Engineer: The target is phosphoenolpyruvate carboxykinase, with this sequence: MAKRLWSVFTEDMDHCYFSGSPYVERHHIFEGRQGYKEKSENRGFVIPLRYDLHPNGASFKATPENQQIDDKLKRMAQEYYEAHYGSREQFRQEFGRNYLD

The starting antibody Fv, numbered sequentially along each chain, is: VH: QVQLQESGPGLVKPSETLSLTCTVSGGSVSSRKYYWGWIRQPPGKGLEWIGSIYNSIYTNYNPSLKSRVTISVDTSKNQFSLKMNSMTAADTAVYYCAREVPYYDPESGRTSGLYIQYWGQGTLVTVSS VL: QSALTQPPSVSGAPGQRVAISCTGSSATIGDLAAVHWYQQLPRTAPKLLIYGNNKRPSGVPDRFSGSQSGTSASLVITGLQPEDEADYFCQSSDYRKDMLVFGTGTKVTVL

Folding the sequences together gives this model.
Amino acid sequence: MAKRLWSVFTEDMDHCYFSGSPYVERHHIFEGRQGYKEKSENRGFVIPLRYDLHPNGASFKATPENQQIDDKLKRMAQEYYEAHYGSREQFRQEFGRNYLD
Amino acid sequence: QVQLQESGPGLVKPSETLSLTCTVSGGSVSSRKYYWGWIRQPPGKGLEWIGSIYNSIYTNYNPSLKSRVTISVDTSKNQFSLKMNSMTAADTAVYYCAREVPYYDPESGRTSGLYIQYWGQGTLVTVSS
Amino acid sequence: QSALTQPPSVSGAPGQRVAISCTGSSATIGDLAAVHWYQQLPRTAPKLLIYGNNKRPSGVPDRFSGSQSGTSASLVITGLQPEDEADYFCQSSDYRKDMLVFGTGTKVTVL
Repeated sequence: MAKRLWSVFTEDMDHCYFSGSPYVERHHIFEGRQGYKEKSENRGFVIPLRYDLHPNGASFKATPENQQIDDKLKRMAQEYYEAHYGSREQFRQEFGRNYLD
Repeated sequence: QVQLQESGPGLVKPSETLSLTCTVSGGSVSSRKYYWGWIRQPPGKGLEWIGSIYNSIYTNYNPSLKSRVTISVDTSKNQFSLKMNSMTAADTAVYYCAREVPYYDPESGRTSGLYIQYWGQGTLVTVSS
Repeated sequence: QSALTQPPSVSGAPGQRVAISCTGSSATIGDLAAVHWYQQLPRTAPKLLIYGNNKRPSGVPDRFSGSQSGTSASLVITGLQPEDEADYFCQSSDYRKDMLVFGTGTKVTVL
């Protein structure tokens, strides 16, 4: 059985974090170069999102609210990191930049 | 082991509100794994999904019925309910309550809606003067 | 009208194979929705028969199988038995409308 993705934000990966919809995919909050996808999986920075809310998803519907989702999730993940894992500087080293002021 | 039992009136007058309750046994209506839904079937006809509720709060309704449907949960009685306003003869049907399960496909990494794991026995509601 | 299309009836003799089609659209069957099947014996509630296109819950005989390709799905009954005489419904979802969608239903008659 393949390893299941997990989240620090919810125990239930089968409904949209923002809407409760059962039409979701599992979004990696940090992805791309430098192994950020794997780092997100290791830290539990994965979140279920409805297909039209998933940044970079094929069904993403670009609205002002939806385009702000990516930034909101990165701020949430950094807040969680600083509360449970390490300092703001350690976060910046692991994920490449700072998302909080 | 989970059982669902509908209860409510079998006869409703035109323009009145239908109120049905589903009693859940062998499981909890408060579970975060399941959706709780209502489906109806006019005599001799097919099935129509009415709506579902998740986590006592999140409701989804069939767009054709949304304006007259409310689904709610009573956690103290382990029940969920259907209210449907402005009943007409076209609403005569067997009404089923249901436990619905999200379907996750690991190949696609997607959860693609709900399937109905358990159905109640059904209750006939007739709309007649 | 967001129904999936099924033939109204199919029939077969005991021991034979029957197949029930379920035809939708890219919005109802395609890549974003799985198809589920329910058996409804006369004067009873429907019962889950197949979920996730091809999975059988415990207690469902292996003579029932399902498949999905493109915008269509199929339920196959091999070794048809008299107790298989029932109505069969497919079901999927339309995520754009946030709703569950049922097929029109197929009556299976055992000759």

Analyst: All structures and outcomes here are model predictions, and none has been tested experimentally.

Engineer: The first trial is heavy-chain T111S, in CDR-H3. Thr111 hydrogen-bonds to and packs against the target's Asp14, and its backbone bonds to Val24 and Tyr51. What does the replacement do to affinity?

Analyst: It sharply reduces predicted affinity, leaving no reliable pose. Serine keeps the hydroxyl but lacks the methyl, so threonine's branched shape probably helps seat the loop.

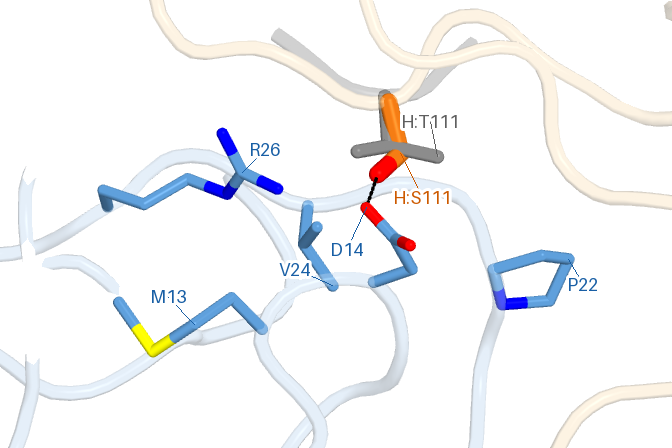
Heavy-chain T111S near the target's Asp14 and Val24, with the old side chain gray, the new one orange and target residues blue. Here and below, any dashes link polar atoms that lie close in one sampled model; the text goes by what most predictions agree on, which may be fewer bonds.

Engineer: Light-chain Ser93, in CDR-L3, rests against the target's Tyr23. Could S93L boost binding?

Analyst: No, it is predicted to reduce binding greatly, and no convincing complex emerges. There may be too little room for leucine beside that ring.

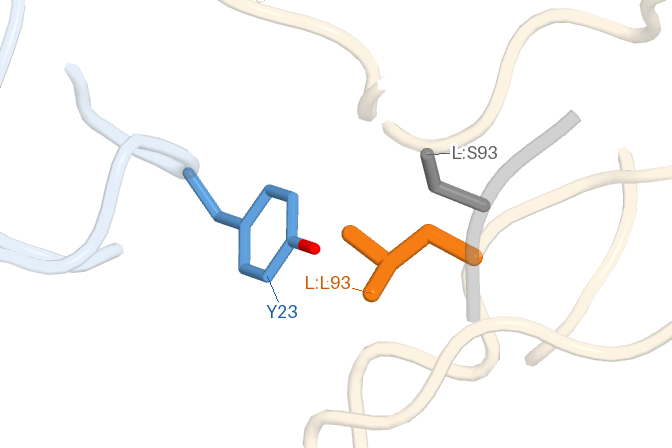
Light-chain S93L beside the target's Tyr23.

Engineer: Back to heavy-chain Thr111 and its hold on the target's Asp14, Val24 and Tyr51. True or false: T111W would outperform the template, our best design so far.

Analyst: False, it is predicted to underperform badly, with no dependable pose. Tryptophan is bulky and has no hydroxyl. With serine also failing, the site seems to need a close fit to threonine.

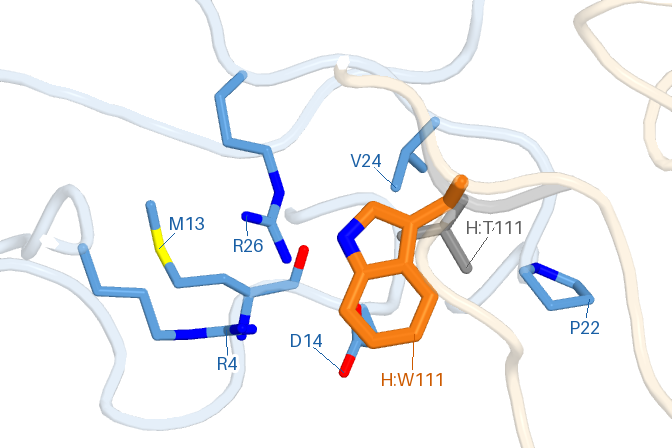
Heavy-chain T111W laid onto the earlier design's pose, near the target's Asp14, Val24 and Arg26.

Engineer: Heavy-chain Tyr54 hydrogen-bonds to and packs against the target's His15. Light-chain Tyr95 lies against the target's Tyr23 and Tyr51, with a backbone bond to Arg50. What is the expected outcome of heavy-chain Y54K + light-chain Y95V?

Analyst: Predicted binding is much impaired, and the binder's placement becomes uncertain. Both replacements remove an aromatic surface, but their effects cannot be separated.

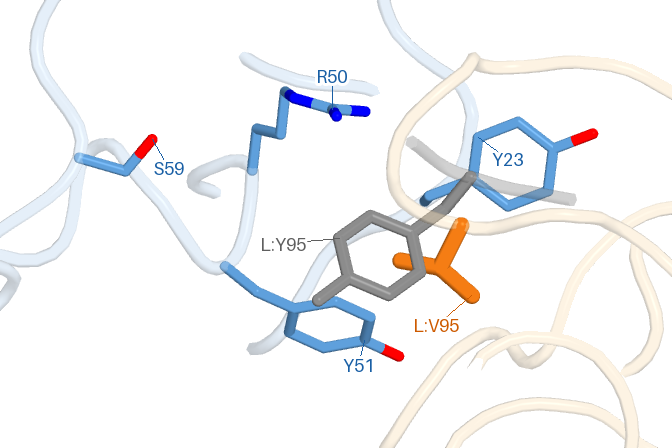
Light-chain Y95V with the target's Tyr23, Arg50, Tyr51 and Ser59.

Engineer: Heavy-chain Ser112 only grazes the target's Pro22, Tyr23 and Tyr51. Is S112T likely to harm binding?

Analyst: No, it is predicted to be beneficial, and it joins the template. Threonine grazes the same residues, while heavy-chain Tyr104 loses its hydrogen bond to the target's Arg26. The contacts don't explain the gain, though a branched side chain might steady CDR-H3.

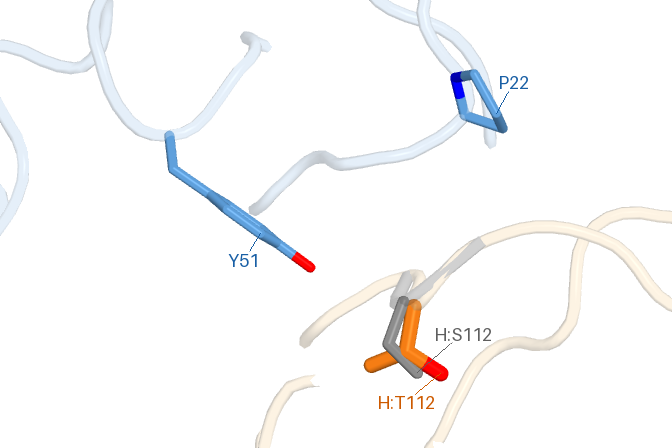
Heavy-chain S112T near the target's Pro22 and Tyr51.

Engineer: Heavy-chain Leu114, in CDR-H3, sits against the target's Pro22. What does L114F do to affinity?

Analyst: Predicted affinity falls steeply, and no trustworthy pose remains. Phenylalanine is also hydrophobic, but its rigid ring may fit this spot poorly.

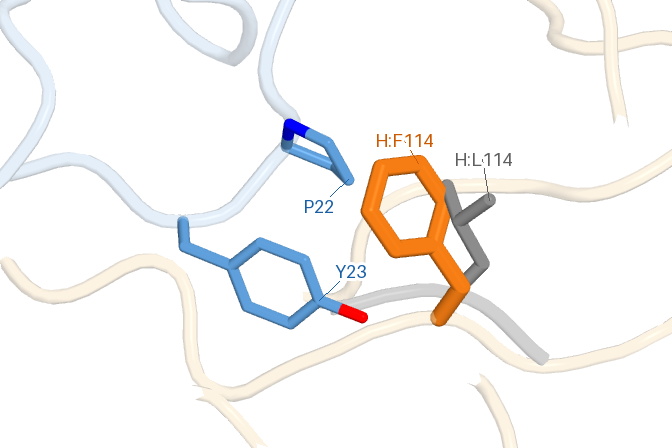
Heavy-chain L114F laid onto the earlier design's pose, beside the target's Pro22 and Tyr23.

Engineer: Heavy-chain Arg32, in CDR-H1, just brushes the target's Asp12. Could R32L strengthen binding?

Analyst: No, it is expected to weaken it. Leucine brushes the target's Asp12 and His15, and heavy-chain Tyr35 and Pro102 now pack against His15. However, heavy-chain Tyr54 loses its hydrogen bond to His15, and Tyr58 leaves the target's Gly20. Removing a positive charge near an aspartate may contribute.

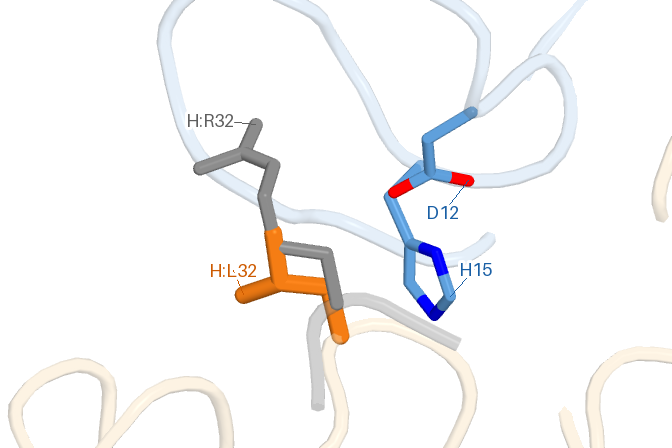
Heavy-chain R32L with the target's Asp12 and His15.

Engineer: Besides that faint Arg32 contact, heavy-chain Tyr54 bonds to the target's His15 and packs against His15 and Gly20. True or false: heavy-chain R32P + Y54F would beat the template.

Analyst: False, it is expected to fall far behind, without a credible pose. Proline removes the charge and constrains the backbone, while phenylalanine removes a hydrogen-bonding hydroxyl. Either could be responsible.

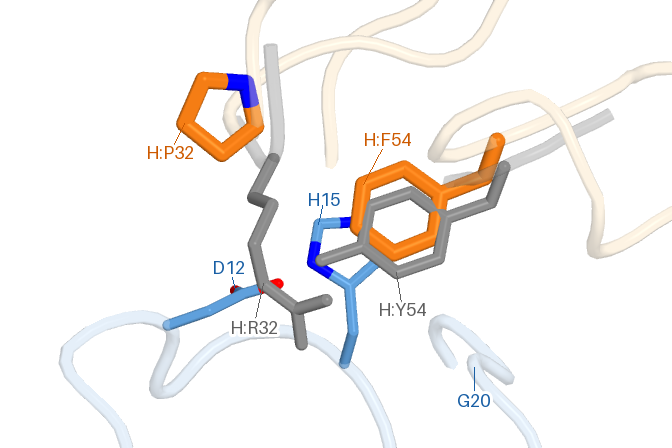
Heavy-chain R32P + Y54F with the target's Asp12, His15 and Gly20.

Engineer: Light-chain Tyr95 packs against the target's Tyr23 and Tyr51, its backbone bonding to Arg50. How should Y95W compare with the template?

Analyst: Modelled binding improves, and the replacement is carried forward. Tryptophan keeps those contacts and extends the packing to the target's Arg50, Asp52 and Ser59. Its broader ring system presumably covers surface that tyrosine leaves open.

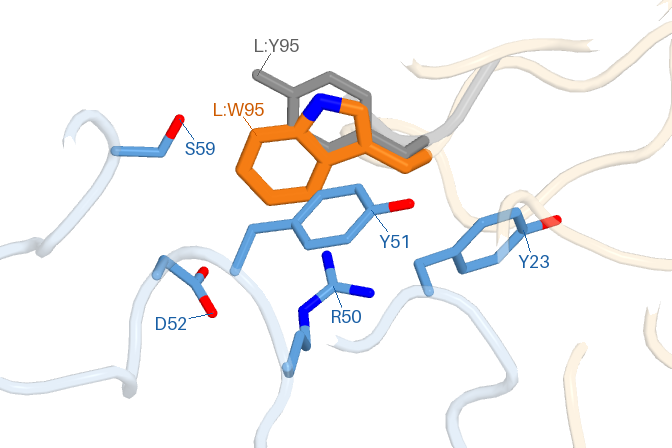
Light-chain Y95W among the target's Tyr23, Arg50, Tyr51, Asp52 and Ser59.

Engineer: On this updated template, heavy-chain Leu114 still rests on the target's Pro22. Is L114F likely to be harmful here?

Analyst: Yes, it is predicted to be very harmful. Phenylalanine touches the target's Pro22 and Tyr23, but the surrounding bonds rearrange. Heavy-chain Tyr54 loses its hydrogen bonds to the target's Asp12 and His15, heavy-chain Tyr35 switches from the Gly20 backbone to His15, and heavy-chain Gly109 gains a backbone bond to Arg26. The ring seems to push the interface out of position.

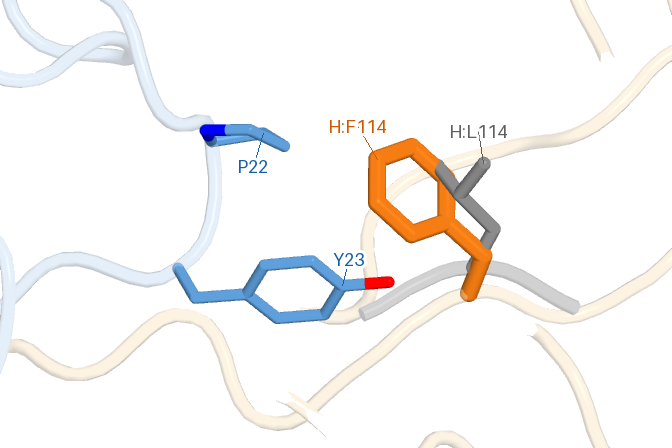
Heavy-chain L114F by the target's Pro22 and Tyr23, with the old binder laid onto the new pose.

Engineer: What does heavy-chain L114V, a smaller side chain at that Pro22 contact, do to affinity?

Analyst: It greatly lowers predicted affinity. Valine still touches the target's Pro22, and heavy-chain Thr111 and Tyr35 gain packing against Pro22 and His15, respectively. But heavy-chain Pro102 and Thr111 stop packing against the target's Asp14, and Gly113 loses its backbone bond to Pro22. Leucine may be a spacer that keeps CDR-H3 aligned.

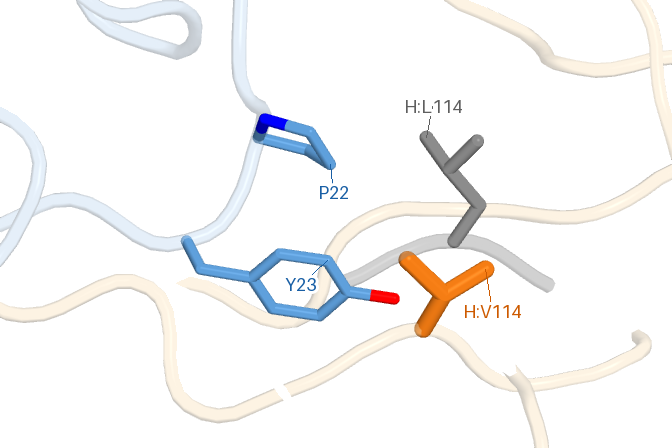
Heavy-chain L114V beside the target's Pro22 and Tyr23.

Engineer: Heavy-chain Tyr35 bonds to the target's Gly20 backbone and packs against Gly20 and Pro22. Light-chain Leu32 contacts the target's Tyr51. Could heavy-chain Y35M + light-chain L32M boost binding?

Analyst: Yes, the pair is expected to boost it, and both enter the template. Heavy-chain Met35 packs against the target's His15 and Pro22, while light-chain Met32 stays on Tyr51. Heavy-chain Tyr58 gains contact with the target's Ser21, and Pro102 with His15, although Tyr54 loses its bond to His15. Flexible methionine may let the surfaces settle together, but neither replacement can be credited alone.

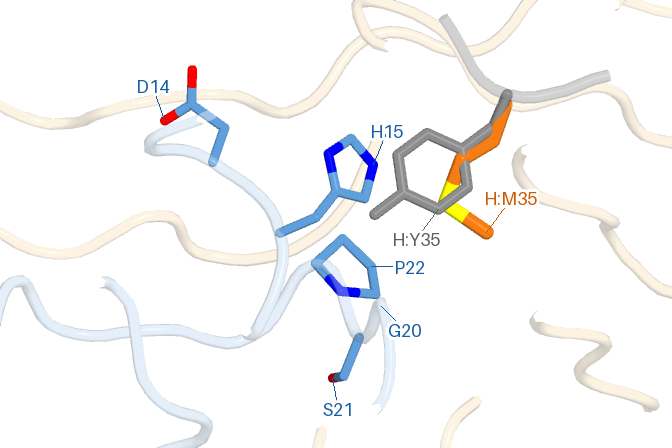
Heavy-chain Y35M near the target's His15, Gly20 and Pro22.

Engineer: Heavy-chain Met35 touches the target's His15 and Pro22, and heavy-chain Tyr58 covers the loop from Ser19 to Pro22. True or false: heavy-chain M35Y + Y58R would outperform the template.

Analyst: False, it is predicted to do far worse. The restored tyrosine keeps the packing and bonds to the target's His15, and heavy-chain Gly109 bonds to the Arg26 backbone. But the arginine touches only Gly20, heavy-chain Thr111 lets go of the target's Asp14, and Pro102 leaves His15. Losing a flat ring over the loop plausibly hurts, though the replacements are not separated.

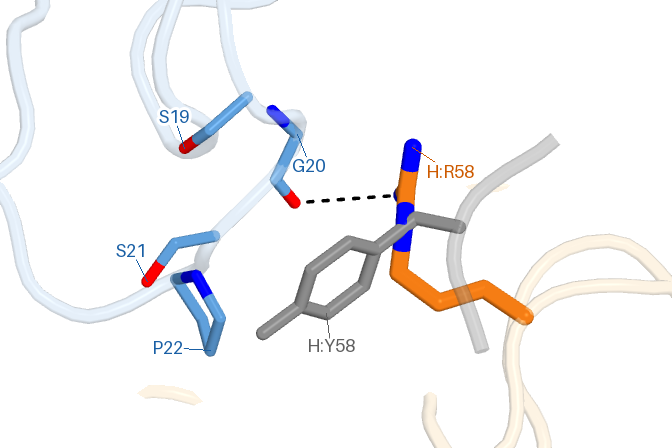
Heavy-chain Y58R along the target's Ser19, Gly20, Ser21 and Pro22.

Engineer: Heavy-chain Leu114 still packs against the target's Pro22. What is the expected result of L114R?

Analyst: Computed binding is impaired relative to the template. Arginine hydrogen-bonds to the target's Tyr23 but gives up the Pro22 packing. Together with phenylalanine and valine, this suggests that both leucine's shape and its nonpolar character matter.

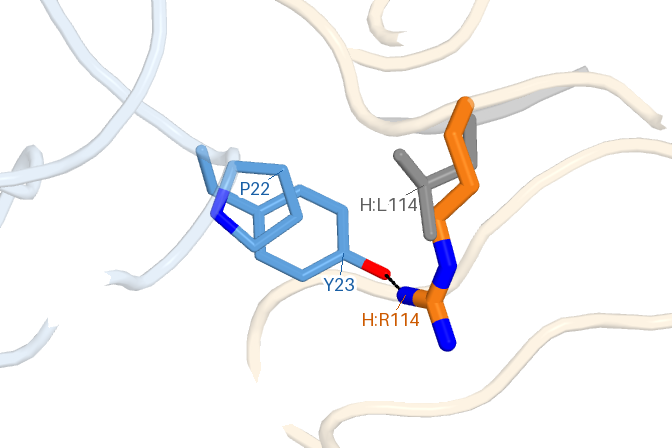
Heavy-chain L114R with the target's Pro22 and Tyr23.

Engineer: Heavy-chain Met35 lies against the target's His15 and Pro22, while heavy-chain Ser108 makes no lasting contact. Is M35Y + S108N likely to harm binding?

Analyst: Yes, it is expected to be harmful. Tyrosine keeps the packing and regains the bond to the target's Gly20 backbone, and the asparagine makes no lasting contact either. Heavy-chain Tyr54 bonds to the target's His15 again, while Tyr58 loses Ser21. This hints that methionine suits position 35 better despite the forgone hydrogen bonds, though asparagine could be affecting CDR-H3 indirectly.

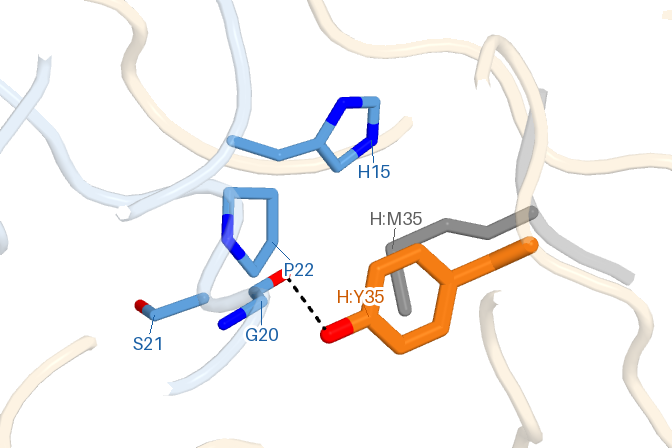
Heavy-chain M35Y near the target's His15, Gly20, Ser21 and Pro22.

Engineer: Which design is best overall?

Analyst: The one carrying heavy-chain Y35M + S112T and light-chain L32M + Y95W. It is predicted to bind far better than the start, with a confidently modelled interface. Its sequence is: VH: QVQLQESGPGLVKPSETLSLTCTVSGGSVSSRKYMWGWIRQPPGKGLEWIGSIYNSIYTNYNPSLKSRVTISVDTSKNQFSLKMNSMTAADTAVYYCAREVPYYDPESGRTTGLYIQYWGQGTLVTVSS VL: QSALTQPPSVSGAPGQRVAISCTGSSATIGDMAAVHWYQQLPRTAPKLLIYGNNKRPSGVPDRFSGSQSGTSASLVITGLQPEDEADYFCQSSDWRKDMLVFGTGTKVTVL

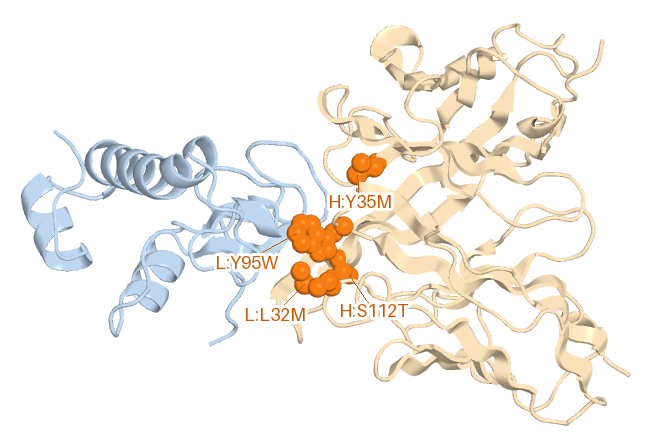
The final complex, with the target pale blue, the binder pale orange and side chains that differ from the start as orange spheres.

Engineer: So what does this target want from a binder?

Analyst: The predictions favor a closely fitted CDR-H3: heavy-chain Thr111 on the target's Asp14, Leu114 on Pro22, and backbone bonds from Thr111 and Gly113 to Val24 and Pro22. They also prefer threonine to serine at heavy-chain 112.

Around that core, they favor broad aromatic cover, with light-chain Trp95 over the target's Tyr23 and Arg50 to Asp52, and a small light-chain Ser93 beside Tyr23. Heavy-chain Tyr54 and Tyr58 line the target's His15 and Ser19 to Pro22, though neither is tested alone. The methionines at heavy-chain 35 and light-chain 32 are supported as a pair. Salt bridges from heavy-chain Arg110 to the target's Glu25 and from light-chain Asp98 to its Arg50 remain in the best design, but no trial probes them.

The predictions argue against resizing heavy-chain 111 or 114, crowding light-chain 93, or swapping heavy-chain Arg32 for a nonpolar residue. They also argue against trading well-fitted packing for an extra hydrogen bond.